Scientist: The target is an ArsR family transcriptional regulator.

Target sequence: METFPTPTGDEVLQMLAALGNPHRMRIVAALSEGRNYVSRLAREIGMSRPLLHMHLQRLEAAGLVTGTLELSEGGKAMKYFEVTPFVLHLTPETVADAARTLTDQDESKNETASTTKGAK

Starting binder sequence: DKKLKEAFKIMISVLKSSGLTKEQIKEIGKIMFDYIFYYIDDEVSKEELKNDFKWMIKYIKKEDNQ

The predicted pose of the binder on its target:
């Protein structure tokens, strides 16, 4: 598929929430240089394993990275992550278009889902 | 098999004393379950697994209360 489907408003919100964290931006940047397994990635970016794991889970839930299980040469299972290709084109017009498809009516009450709350 | 049972015991023990809400347990439980892989694969020790679970609980409580 050469084109990316236009995301719904909910999808746009989810992607922005996932990317609106400096740790998660750095994780995406590191993985854009090549796929990596969690233990090595944690060491390379100086992040604890449980913290990296939580961020990767949130990035994967937003569809921004993909985790796969692979066997190493010694038969040890390794969990690798790589960036899932994505494009987000943001203009006032595309934001307005996305907003028309939003489905969550209680977003103000659940503002804790915003990226500013999850900043570490 | 034995490592998986041990990991579940640790996870349940940590969750029982956590003070998390039902919704927090649903979220963190999935994350903890996926994390068990590192114990099964000898990436973390039993003590490290327990400490990492406790850390995750503290982290999600802090995050949701802000």
């Amino acid at each position: 598929m050469e084109t990316f489907p236009t995301p719904t408003g909910d999808e746009v919100l989810q992607m922005l929430a996932a990317l609106g964290n400096p740790h998660r931006m750095r994780i995406v940047a590191a993985l854009s240089e090549g796929r990596n397994y969690v233990s090595r990635l944690a060491r390379e970016i100086g992040m604890s394993r449980p913290l990296l794991h939580m961020h990767l889970q949130r990035l994967e839930a937003a569809g921004l990275v993909t985790g796969t299980l692979e066997l190493s040469e010694g038969g040890k299972a390794m969990k690798y992550f790589e960036v899932t290709p994505f494009v987000l084109h943001l203009t006032p017009e595309t934001v307005a278009d996305a907003a028309r498809t939003l489905t969550d009516q209680d977003e103000s009450k659940n503002e804790t889902a915003s990226t500013t709350k999850g900043a570490k | 098999d034995k490592k998986l049972k041990e990991a579940f015991k640790i996870m349940i023990s940590v969750l029982k004393s956590s003070g998390l809400t039902k919704e927090q347990i649903k979220e963190i439980g999935k994350i903890m379950f996926d994390y068990i892989f590192y114990y099964i694969d000898d990436e973390v020790s039993k003590e490290e697994l327990k400490n990492d679970f406790k850390w995750m609980i503290k982290y999600i409580k802090k995050e949701d209360n802000q």

All structures and binding changes here are computed predictions, not measurements.

What happens with the binder replacements Lys30→Tyr and Glu63→Ile? Lys30 grazes target Gln57, and Glu63 forms a salt bridge with target Arg58.

Colleague: Predicted affinity falls sharply, so the starting design remains the incumbent. No reliable pose emerges, leaving the cause unclear.

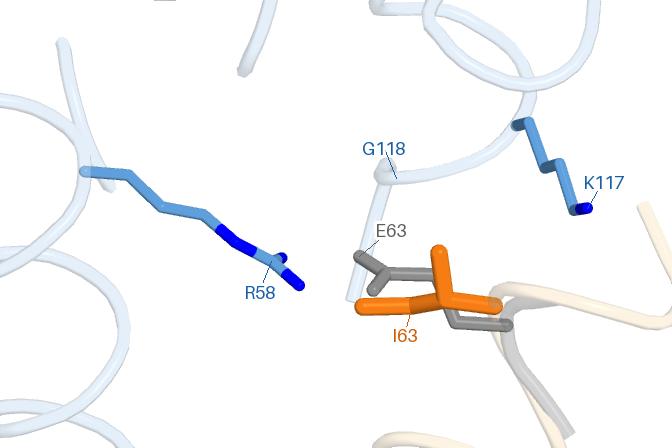
Glu63→Ile overlaid on the earlier pose near target Arg58, with the old side chain gray, the new one orange and target residues blue. Dashes in these pictures mark polar contacts in a single prediction; the discussion ignores those that don't recur across predictions.

Scientist: And Ile60→Trp with Asp64→Asn, in the binder's third helix? Neither original residue touches the target consistently.

Colleague: This version is predicted to bind more tightly and becomes the incumbent. Trp60 rests against target Met54, as does binder Ile28, while Asn64 makes no lasting contact. Covering the hydrophobic methionine may outweigh the loss of binder Glu27's salt bridge to target Arg58.

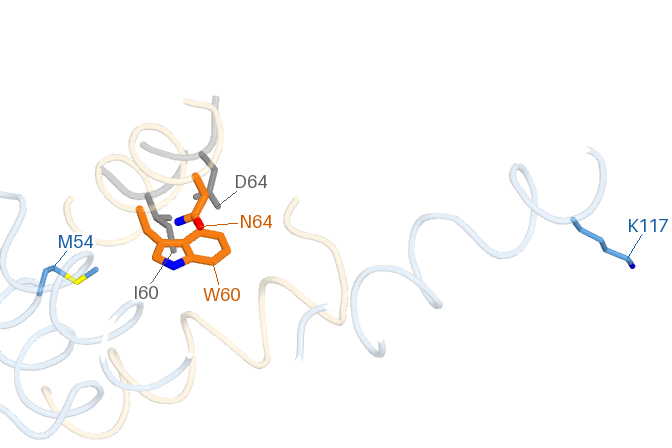
Ile60→Trp and Asp64→Asn, with target Met54 and Lys117.

Scientist: Next come Ile31→Glu and Glu43→Gln. Ile31, in the second helix, contacts target Met54 and Gln57, and its backbone hydrogen-bonds to His53. Glu43, in a loop, hydrogen-bonds to target Ser39 and pairs with Arg49 and Lys76.

Colleague: Predicted affinity falls a long way. Glu31 gains a salt bridge to target Arg58, and Gln43 hydrogen-bonds to target Val38 and Ser39, but the loop's salt bridges disappear. Losing them, or placing charge against target Met54, could be costly.

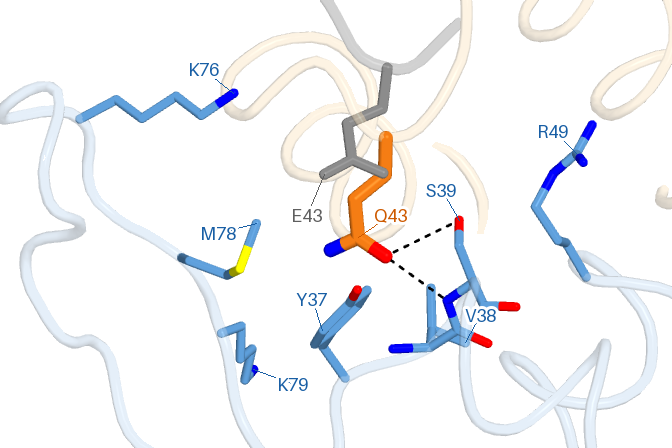
Glu43→Gln near target Val38, Ser39, Arg49 and Lys76.

Scientist: What about Asp41→Glu and Asp52→Phe? Asp41 lies against target Lys76, and Asp52 against target Pro50.

Colleague: The variant is predicted to bind far more weakly, with no dependable placement on the target. Both side chains grow, so crowding is possible, though unconfirmed.

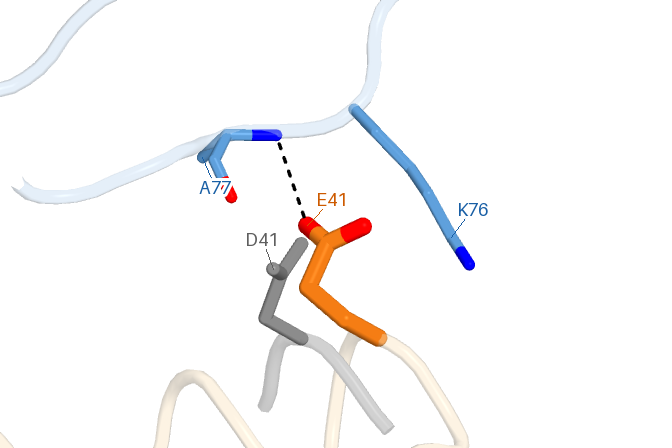
Asp41→Glu beside target Lys76 and Ala77.

Scientist: Suppose the step is Ile28→Met with Asp41→Asn, where the old residues touch target Met54 and Lys76, respectively.

Colleague: Predicted affinity rises, and both replacements carry forward. Met28 only skims target Met54, while Asn41 contacts target Lys76 and Ala77 and hydrogen-bonds to Ala77's backbone. A short amide may suit that strand, though the starting aspartate makes this bond too, and Met28 could contribute.

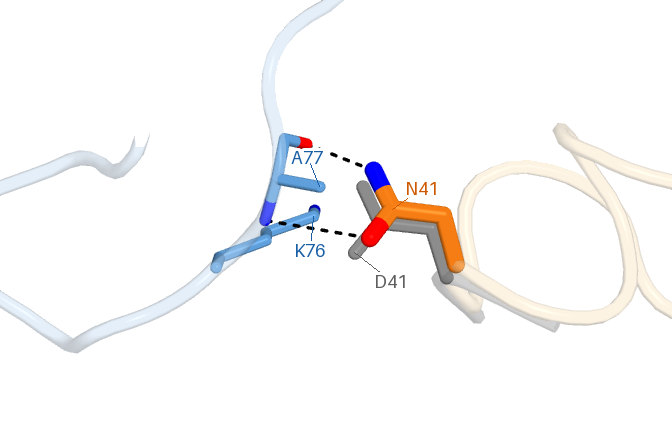
Asp41→Asn beside target Lys76 and Ala77.

Scientist: Then Glu43→Arg and Glu63→Leu? Glu43 bonds to target Ser39 and Arg49, while Glu63 now just brushes target Arg24 and Arg58.

Colleague: Binding is predicted to be weaker. Arg43 makes only glancing contacts, and Leu63 scarcely reaches target Arg58. A positive charge probably sits poorly near target Arg49 and Lys76.

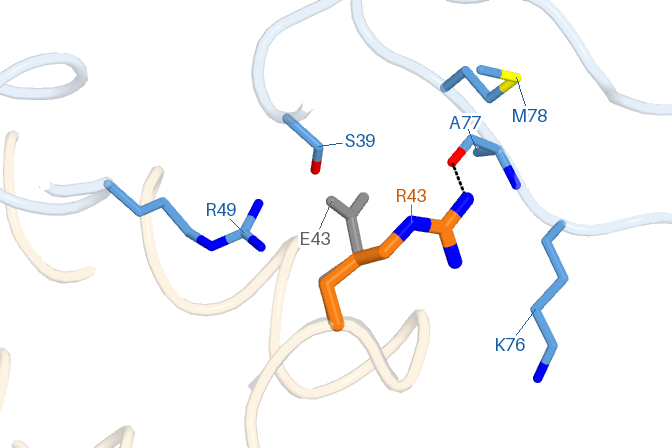
Glu43→Arg near target Ser39, Arg49 and Lys76.

Scientist: How do Asp34→Asn and Phe37→Leu fare? Asp34 hydrogen-bonds to target Gln57, and Phe37 lies across target Leu69, Ala77 and Lys79.

Colleague: The design is predicted to bind more tightly, making it the new incumbent. Asn34 keeps the hydrogen bond, while Leu37 settles against target Ala77. Contact shrinks, so it doesn't explain the gain; perhaps a neutral amide or smaller hydrophobe fits more comfortably.

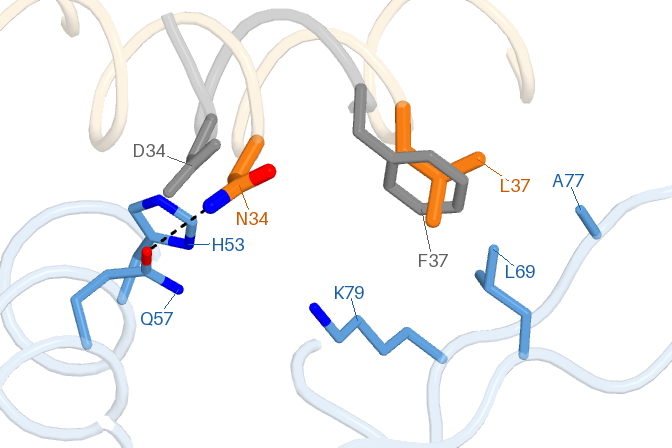
Asp34→Asn and Phe37→Leu, with target Gln57, Leu69, Ala77 and Lys79.

Scientist: From there, what do Asn34→Tyr and Glu63→Asp do? Asn34 bonds to target Gln57, and Glu63 grazes target Arg58.

Colleague: Predicted affinity falls, although Asp63 forms a salt bridge with target Arg58. Tyr34 leaves target Gln57 for Leu69 and Lys79, and binder Asn41 loses its backbone bond to target Lys76. The bulky ring may disturb the fit along the strands.

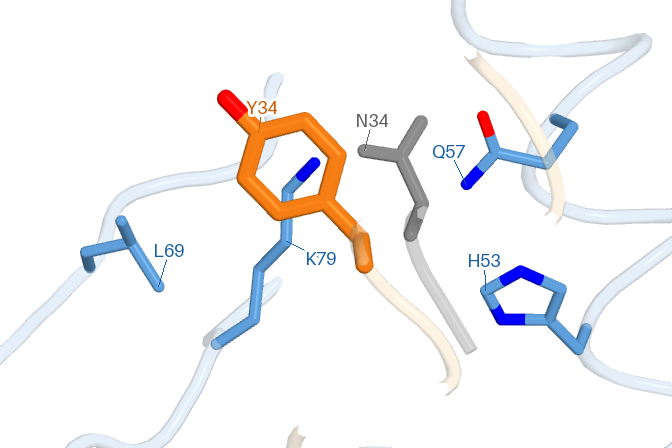
Asn34→Tyr among target His53, Gln57, Leu69 and Lys79.

Scientist: Take Tyr35→Phe with Glu43→Ile. Tyr35 nestles against target Arg49, Pro50 and His53, and Glu43 hydrogen-bonds to target Ser39.

Colleague: Much weaker binding is predicted, and the complex has no trustworthy arrangement. Both replacements remove polar groups, and either could be responsible.

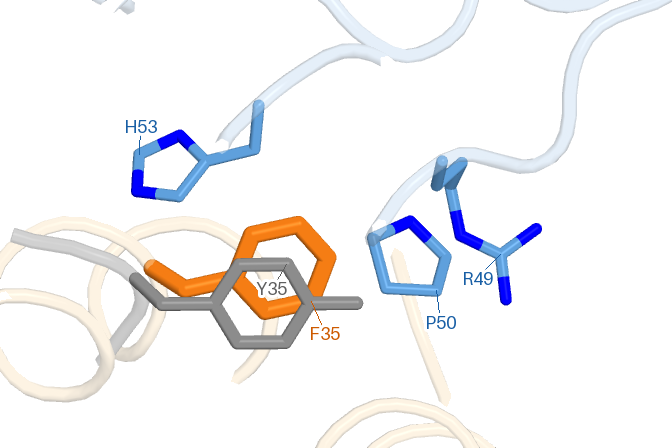
Tyr35→Phe beside target Arg49, Pro50 and His53.

Scientist: And Tyr35→Phe with Glu43→Ser, starting from those same contacts?

Colleague: Again predicted affinity falls steeply. Phe35 keeps the tyrosine's partners, but Ser43 has no regular contact, with binder Asp42 reaching target Ser39 and Arg49 instead. That suggests this patch attracts an acid, though the missing tyrosine hydroxyl may also matter.

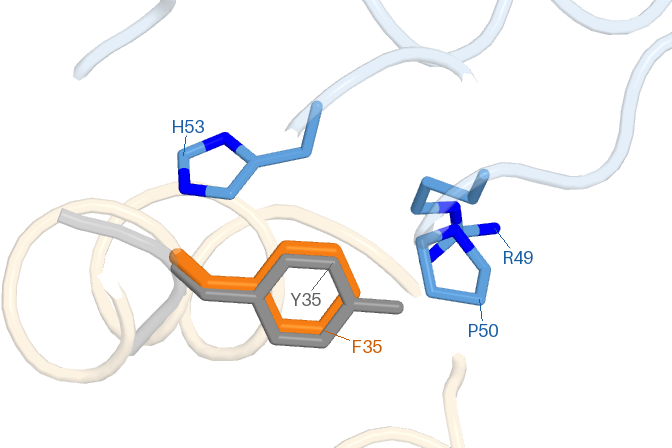
Tyr35→Phe with target Arg49, Pro50 and His53.

Scientist: What of Ile31→Asn and Asn41→Phe? Ile31 contacts target His53, Met54 and Gln57, while Asn41 hydrogen-bonds to target Lys76 and Ala77.

Colleague: The pair is predicted to bind much more weakly. Asn31 retains those neighbors, but puts a polar group against target Met54. Phe41 lies on target Leu69, Ala77 and Met78 without the hydrogen bonds, which its added hydrophobic contact may not make up for.

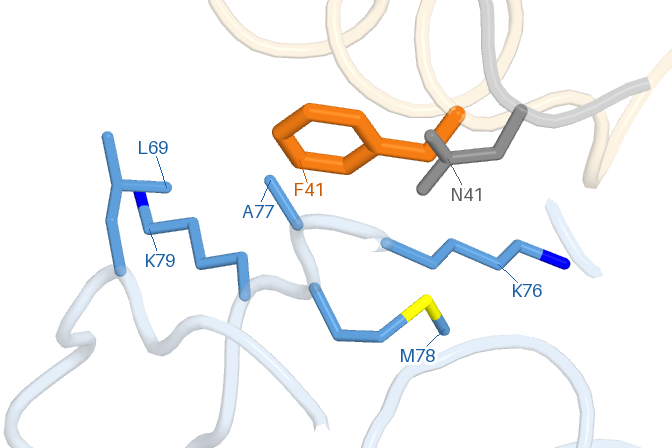
Asn41→Phe near target Leu69, Lys76, Ala77 and Met78.

Scientist: Consider Ile31→Leu with Asp52→Glu. Ile31 has those same partners, and Asp52 touches target Pro50.

Colleague: There is a large fall in predicted affinity. Glu52 still touches target Pro50, but Leu31's backbone bond goes to target Gln57 rather than His53. Binder Asn34 and Glu43 lose their bonds to target Gln57 and Ser39. Even conservative changes in shape may shift the whole interface.

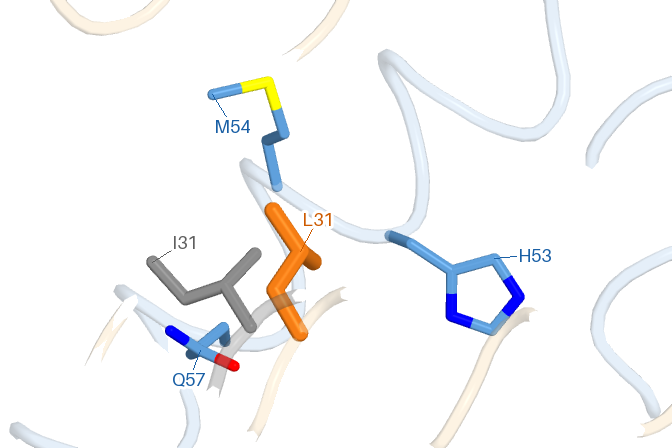
Ile31→Leu with target His53, Met54 and Gln57.

Scientist: How about Asn34→Tyr with Glu43→Asn, at the residues that hydrogen-bond to target Gln57 and Ser39?

Colleague: This variant is predicted to bind far more weakly. Tyr34 leans on target Lys79, Asn43 makes no sustained contact, and binder Asp42 takes over at target Ser39. Losing both original bonds, along with the loop's charge, may account for it.

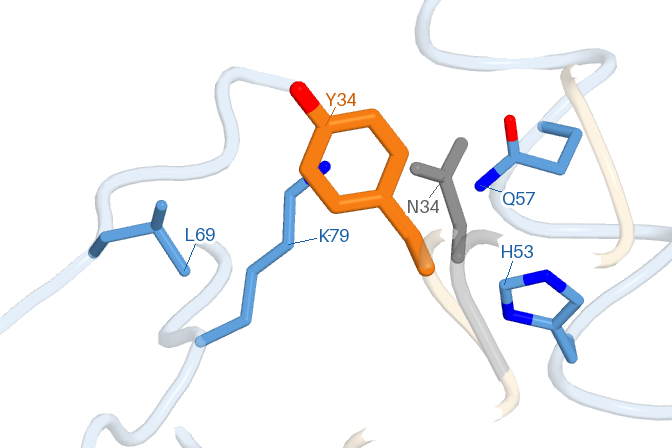
Asn34→Tyr near target Gln57 and Lys79.

Scientist: Next, Tyr35→Phe and Asp52→Gly. Both old residues touch target Pro50, with Tyr35 also meeting target Arg49 and His53.

Colleague: Predicted affinity falls heavily. Phe35 holds only target Pro50, Gly52 loses contact, and binder Ile31 and Asn34 lose their hydrogen bonds. Glycine may also loosen the helix, but Phe35 has yet to appear without another replacement, so blame is uncertain.

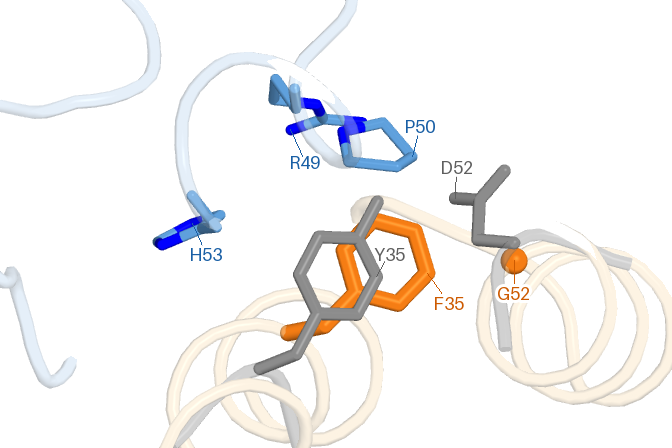
Tyr35→Phe and Asp52→Gly around target Arg49, Pro50 and His53.

Scientist: And Tyr59→Phe with Trp60→Tyr? Tyr59 covers target Leu51 and Met54, and Trp60 also lies on Met54.

Colleague: Predicted affinity is essentially unchanged, and the incumbent stays. Phe59 keeps both partners, suggesting the hydroxyl is dispensable. Tyr60 only brushes target Met54, but binder Met28 moves against it and may compensate.

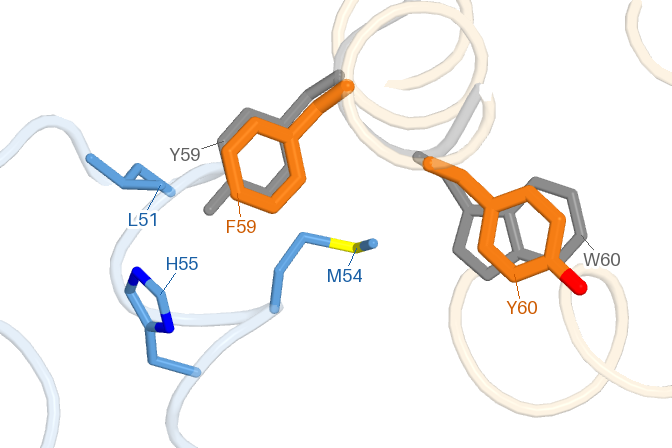
Tyr59→Phe and Trp60→Tyr, with target Leu51, Met54 and His55.

Scientist: What follows from Leu37→Trp and Glu63→Met? Leu37 rests on target Ala77, and Glu63 skims target Arg58.

Colleague: The design is predicted to bind more weakly. Trp37 spreads over target Leu69, Ala77, Met78 and Lys79, Met63 loses touch, and binder Asn41's backbone bond to target Lys76 disappears. As the earlier phenylalanine hints, a large ring here may add contact without improving fit.

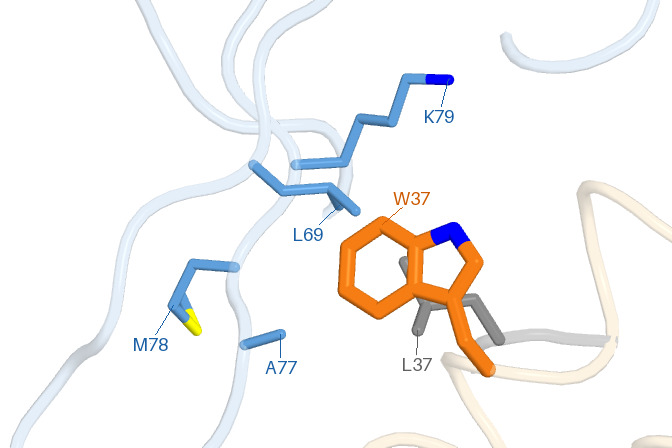
Leu37→Trp against target Leu69, Ala77, Met78 and Lys79.

Scientist: Now Tyr35→Ser and Trp55→Ile. Tyr35 meets target Arg49, Pro50 and His53, while Trp55 covers target Pro50 and Leu51.

Colleague: Predicted affinity falls drastically. Ser35 keeps only target His53, and Ile55 only target Pro50. Aromatic rings stack well against proline, so removing both probably costs more than a new salt bridge from binder Asp52 to target Arg49 returns.

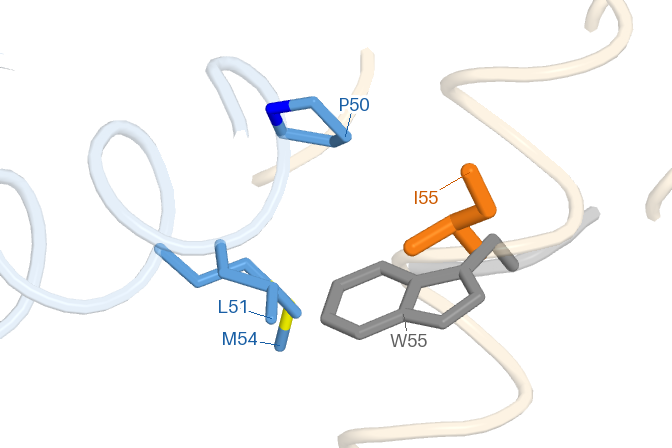
Trp55→Ile near target Pro50, Leu51 and Met54.

Scientist: What about Asn34→Pro and Glu43→Asp, where the old residues bond to target Gln57 and Ser39?

Colleague: Predicted affinity holds about level, leaving the incumbent in place. Pro34 lightly touches target His53 and Gln57, and Asp43 target Ser39 and Arg49. Those hydrogen bonds thus seem dispensable, and keeping the loop's negative charge may matter more. Proline usually strains a helix, and the contacts don't explain its tolerance here.

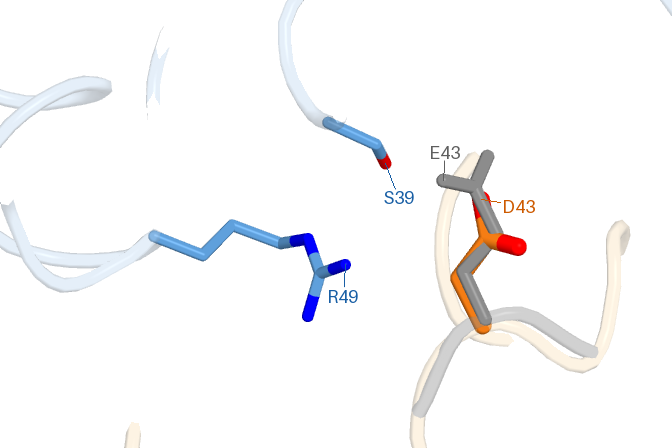
Glu43→Asp beside target Ser39 and Arg49.

Scientist: Which design comes out best overall?

Colleague: The incumbent, carrying Ile28→Met, Asp34→Asn, Phe37→Leu, Asp41→Asn, Ile60→Trp and Asp64→Asn. It is predicted to bind far more tightly than the starting design, with a confidently modelled interface.

Final binder sequence: DKKLKEAFKIMISVLKSSGLTKEQIKEMGKIMFNYILYYINDEVSKEELKNDFKWMIKYWKKENNQ

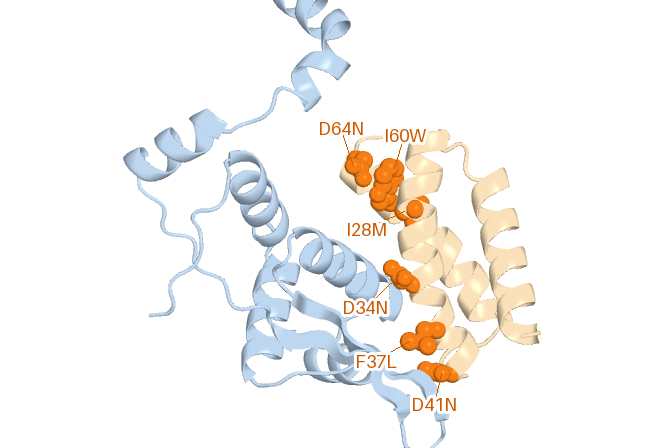
The final complex, with the target pale blue, the binder pale orange and side chains that differ from the start as orange spheres.

Scientist: So what does this target want from a binder?

Colleague: The predictions favor hydrophobic cover over target Pro50, Leu51 and Met54, supplied by binder Ile31, Tyr35, Trp55, Met56, Tyr59 and Trp60. Positions 59 and 60 accept other aromatics, whereas every variant changing Ile31, Tyr35, Trp55 or nearby Asp52 fares far worse. Binder Tyr38 and Val44 extend the cover to target Arg49, though neither is varied.

Around that patch, the predictions favor modest side chains on the binder: asparagine at 34 facing target Gln57, leucine at 37 on target Ala77, and asparagine at 41 bonding to the target strand. Position 43 appears to need an acid, glutamate or aspartate, near target Ser39 and Arg49.

They disfavor bulky rings at binder positions 34, 37 and 41, and neutral or positive residues at 43. Gaining a salt bridge to target Arg58 does not rescue a design. Since every step pairs replacements, these preferences for individual positions remain inferences.